A lone tryptophan lies among a crowd of tyrosines at this largely helical site on an Ariadne domain-containing protein from Acariformes mites. The binder is a nanobody, numbered sequentially along its chain. All structures and effects on binding are computed estimates, untested by experiment.

Target: MNAREALKKYLFYYERWENHARSLRLEAQTLEQIKTRIHEKVMSNKGTWIDWQYLLDAASLLAKCRYTLQYTYPYAYYMESSRKQLFEYQQAQLEAEIENLSWKIERAETTDRGELENQMDIAEKRRSTLLKDFLSS

Starting nanobody: QVQLQESGGGLVQSGGSLRLSCAASRNLSDLFLMGWYRQAPGNQRELVASIAGDGSTDYVDSVKGRFTISRDIAENTVYLQMNSLNPEDTAVYYCKGIFRSGPGLLAYWGKGTQVTVSS

In silico complex, binder last:
């Protein structure tokens, strides 16, 4: 593999794959912080665990979406050019929805529950669309 | 290189049940996505059900409520429980596994198992 090809692979997918792997590790810490905050609310009689479960569901979905997105970069690198433009459009849509979901989770104290759940639905639909592409060949 | 082996097919009467197995030679902890497909004579191979590495499942409308995809990581096997079978379910069933390999993905197909549903 010559230096041009190695740089191309790095820029196209390896760096992005690695960056999302790092983000997943950091978001695992956020999940534990969410569990702690829910525990505190339940112990202070500010609802039951079920009342706050949607935050755990949101964090779980973010992780699933980011894990799926992480592997879209190597998948797209080897994809036939005829399919690549549509796939990368869908990839970019999931990227945007992940960042929006991440932002809302980080600000859960001030984020409307309905807005968060709407964002979860959008992100899951984007993730499902990309997963179906992995299975079509 | 990974080998996938389907089993559990056979002849069953309409309304009956079968459980298909897709045994992998590689650790399912590396599984990114697995799909069950079927191909009836004269038709294209079609996706029936899928399971992601995180356990998320999806089904085509024609099998929802009748088929259940599941996995056993310890046995390195993915299952397709098929209930309420009808003659339209008659096909060769294949599994396709997509496994992580470093930052990449590698896809493998099984050889298929015949399912025949008699009226």
């Amino acid at each position: 593999m010559n230096a041009r090809e190695a740089l191309k692979k790095y820029l196209f997918y390896y760096e992005r794959w690695e960056n999302h792997a790092r983000s997943l590790r950091l978001e695992a810490q956020t999940l534990e912080q969410i569990k702690t905050r829910i525990h505190e609310k339940v112990m202070s009689n500010k609802g039951t665990w079920i009342d706050w479960q949607y935050l755990l569901d949101a964090a779980s979905l973010l992780a699933k979406c980011r894990y799926t997105l992480q592997y879209t970069y190597p998948y797209a690198y080897y994809m036939e050019s005829s399919r690549k433009q549509l796939f990368e459009y869908q990839q970019a849509q999931l990227e945007a929805e992940i960042e929006n979901l991440s932002w809302k989770i980080e600000r859960a104290e001030t984020t409307d529950r309905g807005e968060l759940e709407n964002q979860m639905d959008i992100a899951e639909k984007r993730r499902s669309t990309l997963l179906k592409d992995f299975l079509s060949s | 290189q990974v080998q996938l082996q389907e089993s559990g097919g056979g002849l069953v009467q309409s309304g009956g049940s079968l459980r298909l197995s897709c045994a992998a030679s590689r650790n399912l902890s590396d599984l990114f996505l697995m799909g069950w497909y079927r191909q009836a004579p004269g038709n294209q191979r079609e996706l029936v059900a899928s399971i992601a590495g995180d356990g998320s499942t999806d089904y085509v409308d024609s099998v929802k409520g009748r088929f259940t995809i599941s996995r056993d990581i310890a046995e390195n096997t993915v299952y397709l429980q098929m209930n309420s079978l009808n003659p339209e379910d008659t096909a060769v069933y294949y599994c396709k596994g997509i496994f992580r390999s470093g930052p990449g993905l590698l896809a493998y197909w099984g050889k298929g198992t015949q399912v025949t549903v008699s009226s």

## Position 54

Q: Binder D54, in CDR2, packs against target K64 and forms a salt bridge with R127. What does D54N do?

A: It comes out far behind the starting design in the prediction, with no reliable pose. Asparagine keeps the shape but drops the charge, which probably matters beside these basic residues.

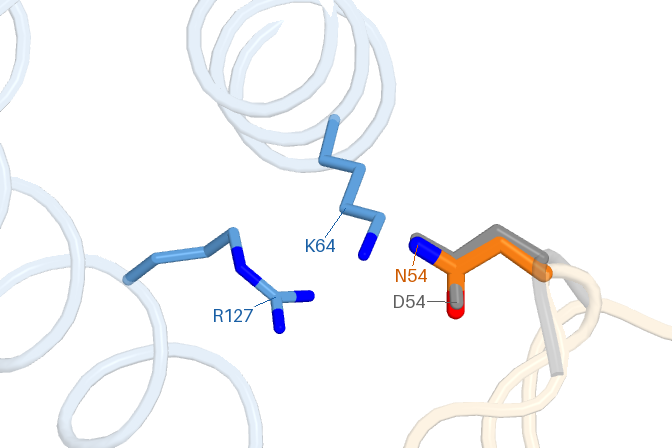
D54N near target K64 and R127, with the old side chain gray, the new one orange and target residues blue. Only one of the repeated predictions is pictured each time, with dashes for its possible hydrogen bonds; the text follows the consensus of the predictions, so the two can differ.

## Positions 100 and 104

Q: In CDR3, R100 hydrogen-bonds to target Y67 and lies against Y67 and Y71, while G104 grazes Y71 and P74. How does R100L/G104P fare?

A: The pair is predicted to weaken binding greatly, and its placement is uncertain. Proline may distort the loop, but the two changes cannot be separated.

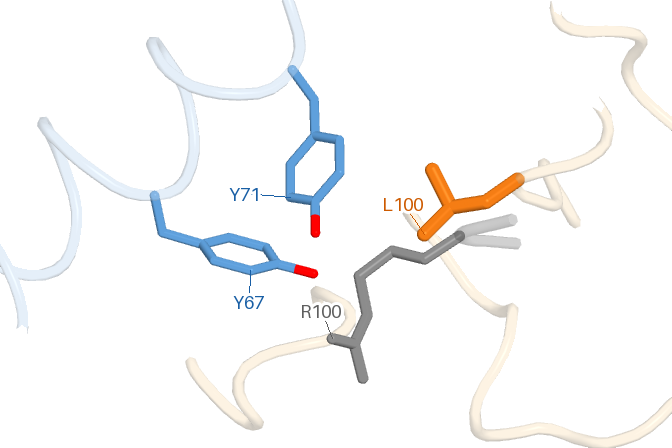
R100L beside target Y67 and Y71.

## Positions 100 and 105

Q: Binder L105 rests on target Y71 and F134. What if it changes along with its CDR3 neighbor, in R100V/L105Y?

A: The prediction is about level, so the starting design stays. V100 packs on target Y71, and Y105 shifts to Y75. The arginine's hydrogen bond seems dispensable, at least in this combination.

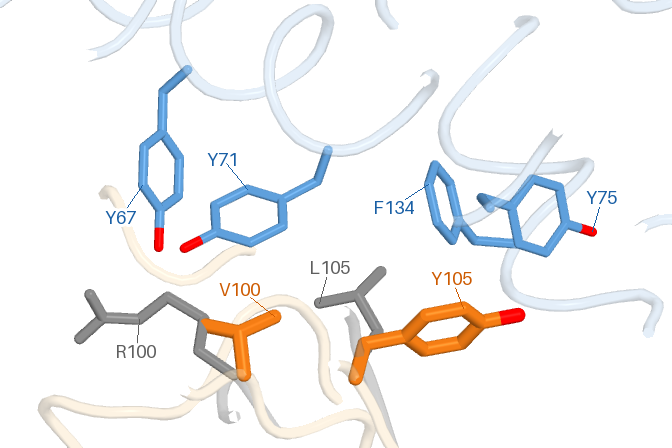
R100V/L105Y with target Y67, Y71, Y75 and F134.

## Position 96

Q: K96, at the base of CDR3, only brushes target F134, L135 and S137. What follows from K96G?

A: The mutant falls far behind in the prediction and has no dependable pose. Such light contacts hardly explain this; perhaps glycine loosens the loop's base.

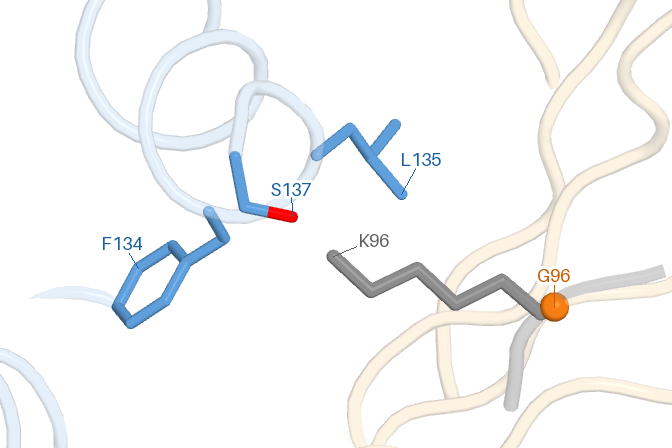
K96G laid onto the earlier pose, near target F134, L135 and S137.

## Positions 100 and 102

Q: Binder R100 lies on target Y67 and Y71, and G102 skims W17 and Y71. What about R100P/G102D?

A: This mutant comes out ahead in the prediction and becomes the best design so far. P100 scarcely meets target Y71, but D102 packs against Y10 and hydrogen-bonds to it. CDR2 shifts too: the G53 backbone bonds to target Y67, and D54 loses its salt bridge. A stiffer loop or the new polar contact could be responsible.

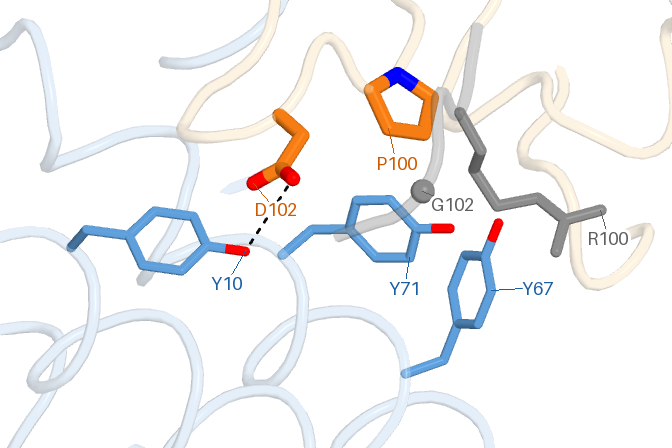
R100P/G102D with target Y10, Y67 and Y71.

## Positions 31 and 103

Q: The backbone of CDR1 residue L31 now hydrogen-bonds to target Y67, and binder P103 sits against Y10, Y77 and Y78. Where does L31G/P103N land?

A: It lands far behind the best design so far in the prediction. G31 only grazes target Y67, N103 only grazes Y78, and binder D102 loses Y10. Added flexibility and lost nonpolar packing may both contribute.

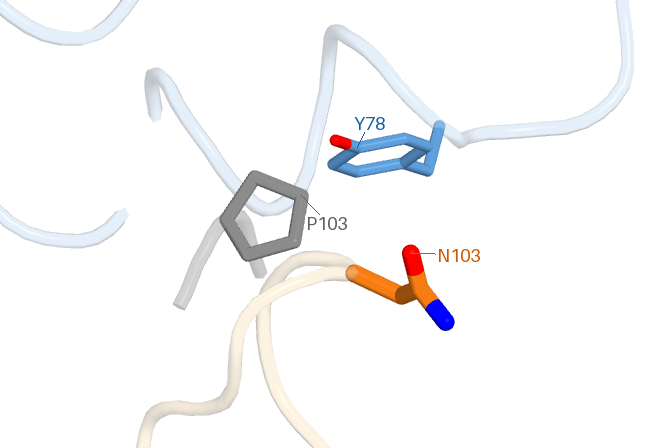
P103N near target Y78, with the old binder laid onto the new pose.

## Positions 33 and 50

Q: CDR1's L33 packs on target F134 and L135, and CDR2's S50 lightly touches L135. What does L33P/S50L do?

A: Predicted binding weakens sharply, and no convincing pose emerges. Proline could disturb the backbone, or leucine could crowd position 50.

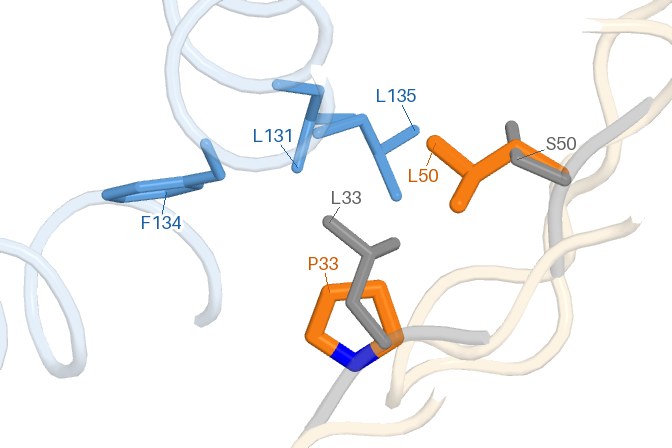
L33P/S50L laid onto the earlier pose, near target L131, F134 and L135.

## Positions 32 and 54

Q: Binder F32, in CDR1, nestles against target Y67, Y71 and F134, while D54 now leans on Y67. How does F32R/D54A compare?

A: It trails by a wide margin in the prediction, without a settled pose. A charge among aromatic rings is plausibly costly, though losing the aspartate may also count.

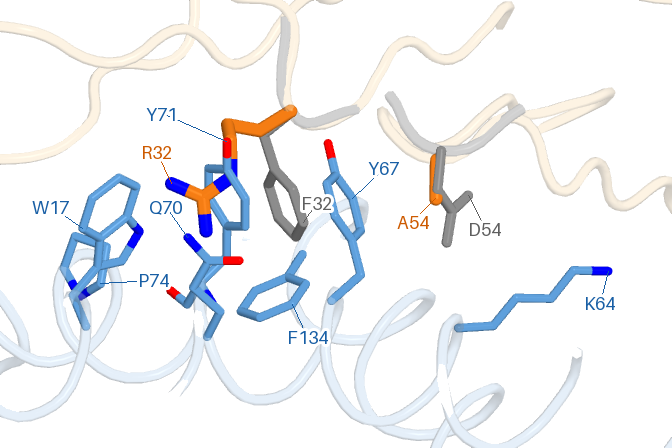
F32R/D54A laid onto the earlier pose, with target W17, K64, Y67, Q70, Y71, P74 and F134.

## Position 53

Q: Binder G53 offers a backbone hydrogen bond to target Y67. What happens with G53I?

A: The change is predicted to weaken binding. I53 packs on Y67, and binder D54 and D58 gain salt bridges to target R127 and K132. However, the backbone bond goes, as does binder D102's bond to Y10, suggesting that the bulk displaces the nanobody.

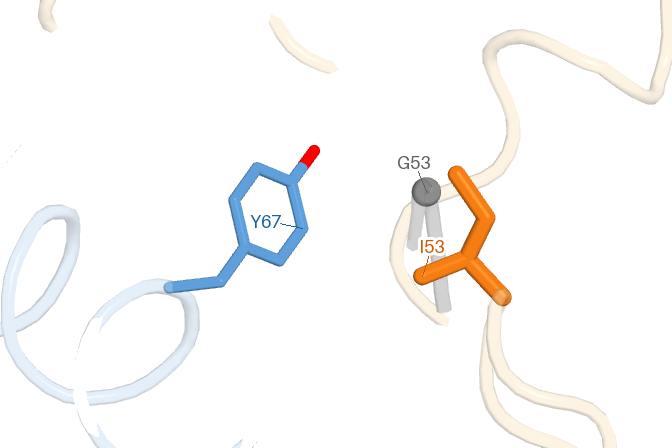
G53I beside target Y67.

## Position 32

Q: Binder F32 meets the rings of target Y67, Y71 and F134. What is the effect of F32L?

A: A large loss of binding is predicted, with no trustworthy pose. Leucine is still hydrophobic, so the size or flat face of phenylalanine probably matters.

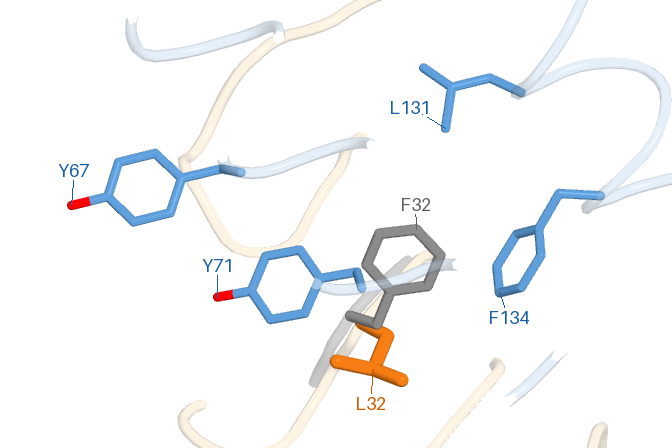
F32L with target Y67, Y71, L131 and F134.

## Position 50

Q: Binder S50 makes only glancing contact with target L135. How does S50V do?

A: It comes out far behind in the prediction and cannot be placed reliably. The contacts offer little explanation, but with both valine and leucine appearing in poor mutants, this position may need a small or polar residue.

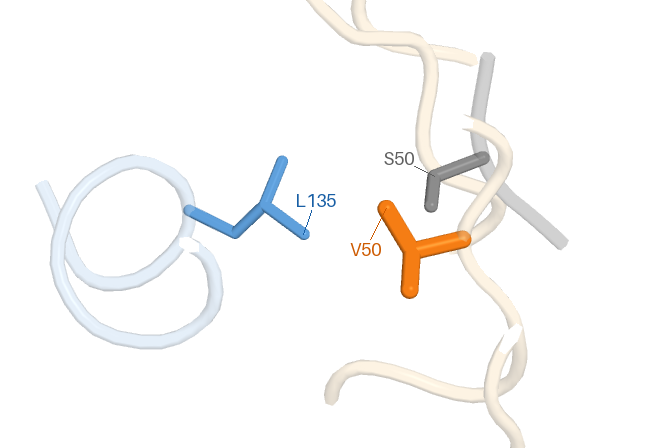
S50V near target L135.

## Positions 33 and 58

Q: Binder L33 covers target F134 and L135, and D58, in CDR2, just reaches K132. What comes of L33I/D58I?

A: Together they are predicted to weaken binding. I33 keeps target L135 but loses F134, and I58 packs on L131. The altered branching or the missing charge could be the cause.

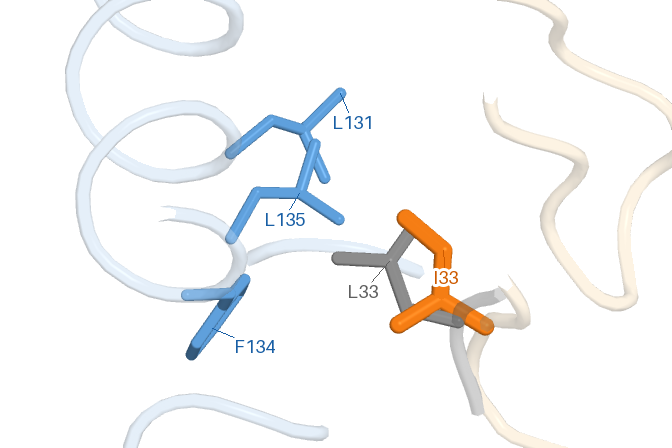
L33I with target L131, F134 and L135.

## Position 33

Q: Binder L33 rests on target F134 and L135. What does L33M do alone?

A: The prediction puts it behind. M33 keeps both partners and adds target L131, so contacts do not account for the result. Methionine's flexibility may be a cost.

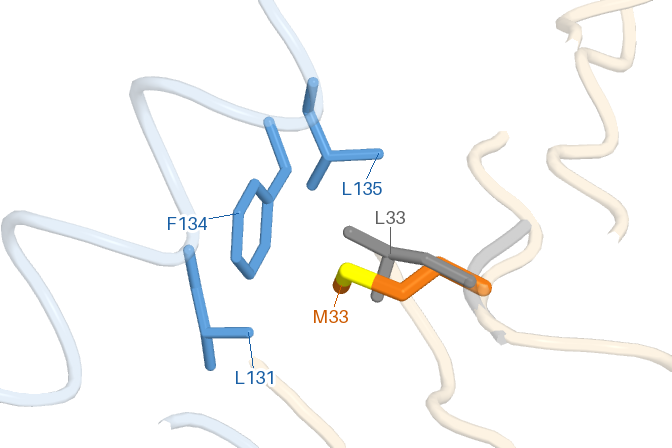
L33M with target L131, F134 and L135.

## Position 103

Q: Binder P103 lies against target Y10, Y77 and Y78. What about P103W?

A: It is predicted to strengthen binding, and it is carried forward. W103 packs on target Y10, Y13, Y14, W17, P74 and Y77, and binder D54 regains its salt bridge to R127. A broad ring likely fills this aromatic pocket better than proline.

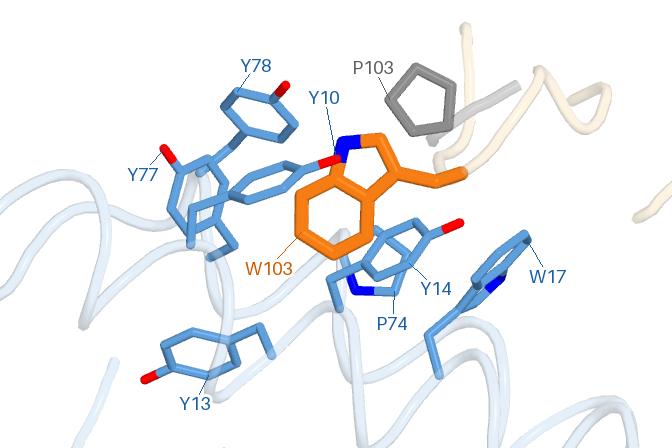
P103W with target Y10, Y13, Y14, W17, P74, Y77 and Y78, the old binder laid onto the new pose.

## Positions 101 and 103

Q: Binder S101 skims target Y71, and W103 occupies the aromatic pocket. How does S101E/W103F fare?

A: The pair comes out ahead in the prediction and is kept. F103 retains the tryptophan's partners and adds target Y73 and Y78, while binder S56 hydrogen-bonds to R127. E101 makes no lasting target contact. The smaller ring may seat better, though neither change is tested alone.

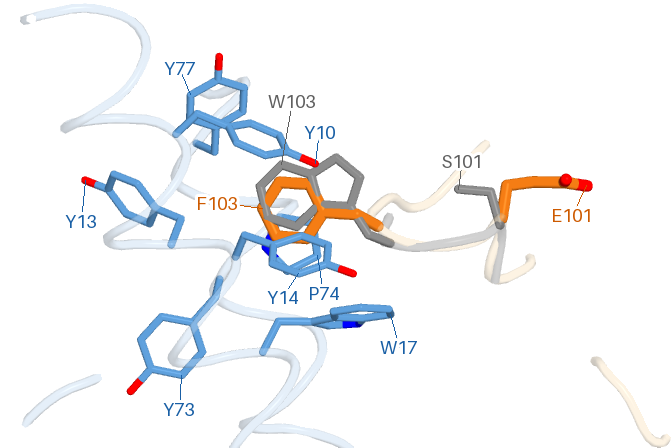
S101E/W103F with target Y10, Y13, Y14, W17, Y73, P74 and Y77.

## Positions 32 and 33

Q: Binder F32 contacts target Y67, T68, Y71 and F134, and L33 contacts L131, F134 and L135. What does F32M/L33M do?

A: Much weaker binding is predicted, and the pose is left uncertain. Two flexible chains probably cannot reproduce the fit of a ring and a leucine.

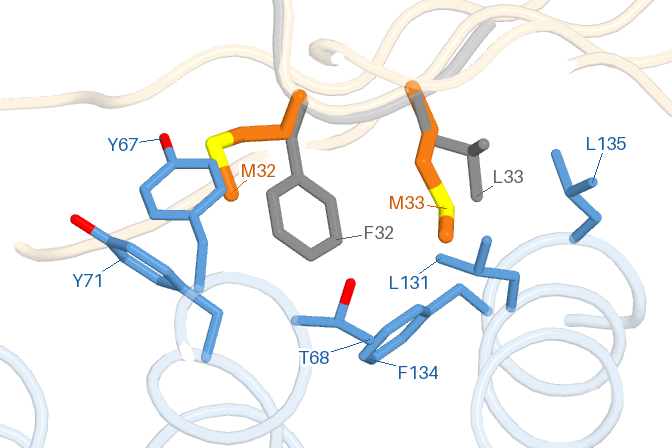
F32M/L33M laid onto the earlier pose, with target Y67, T68, Y71, L131, F134 and L135.

## What the target wants

The best design overall carries R100P/S101E/G102D/P103F. It comes out far ahead of the start in the prediction, with a confidently modeled interface.

Final nanobody: QVQLQESGGGLVQSGGSLRLSCAASRNLSDLFLMGWYRQAPGNQRELVASIAGDGSTDYVDSVKGRFTISRDIAENTVYLQMNSLNPEDTAVYYCKGIFPEDFGLLAYWGKGTQVTVSS

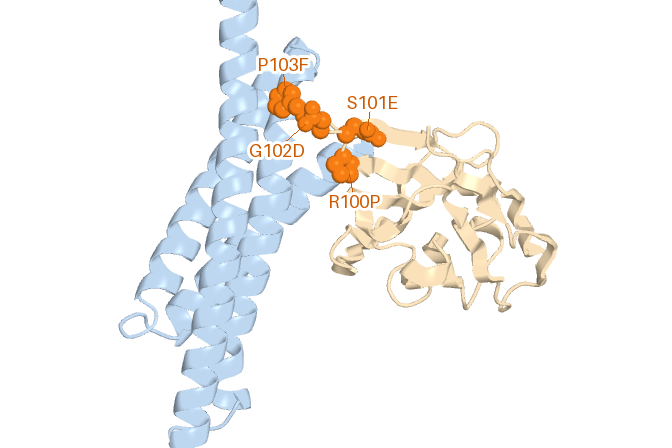
The final complex, with the target pale blue, the binder pale orange and changed side chains as orange spheres.

The predictions favor an aromatic ring at binder position 103, in the tyrosine-lined pocket around target W17, and phenylalanine at 32, against target Y67, Y71 and F134. They favor leucine at 33 on the hydrophobic patch of target L131, F134 and L135, which binder Y37, L47, I98 and L105 also help cover.

Around this core, they favor aspartate at binder position 54, facing target R127, and keeping K96, which finally bonds to the backbone of target S137. Binder S56 and D58 add polar links to target R127 and K132. The modeled results argue against extra hydrophobic bulk at binder positions 50 and 53, neutralizing D54, and replacing F32 or L33, even with similar residues.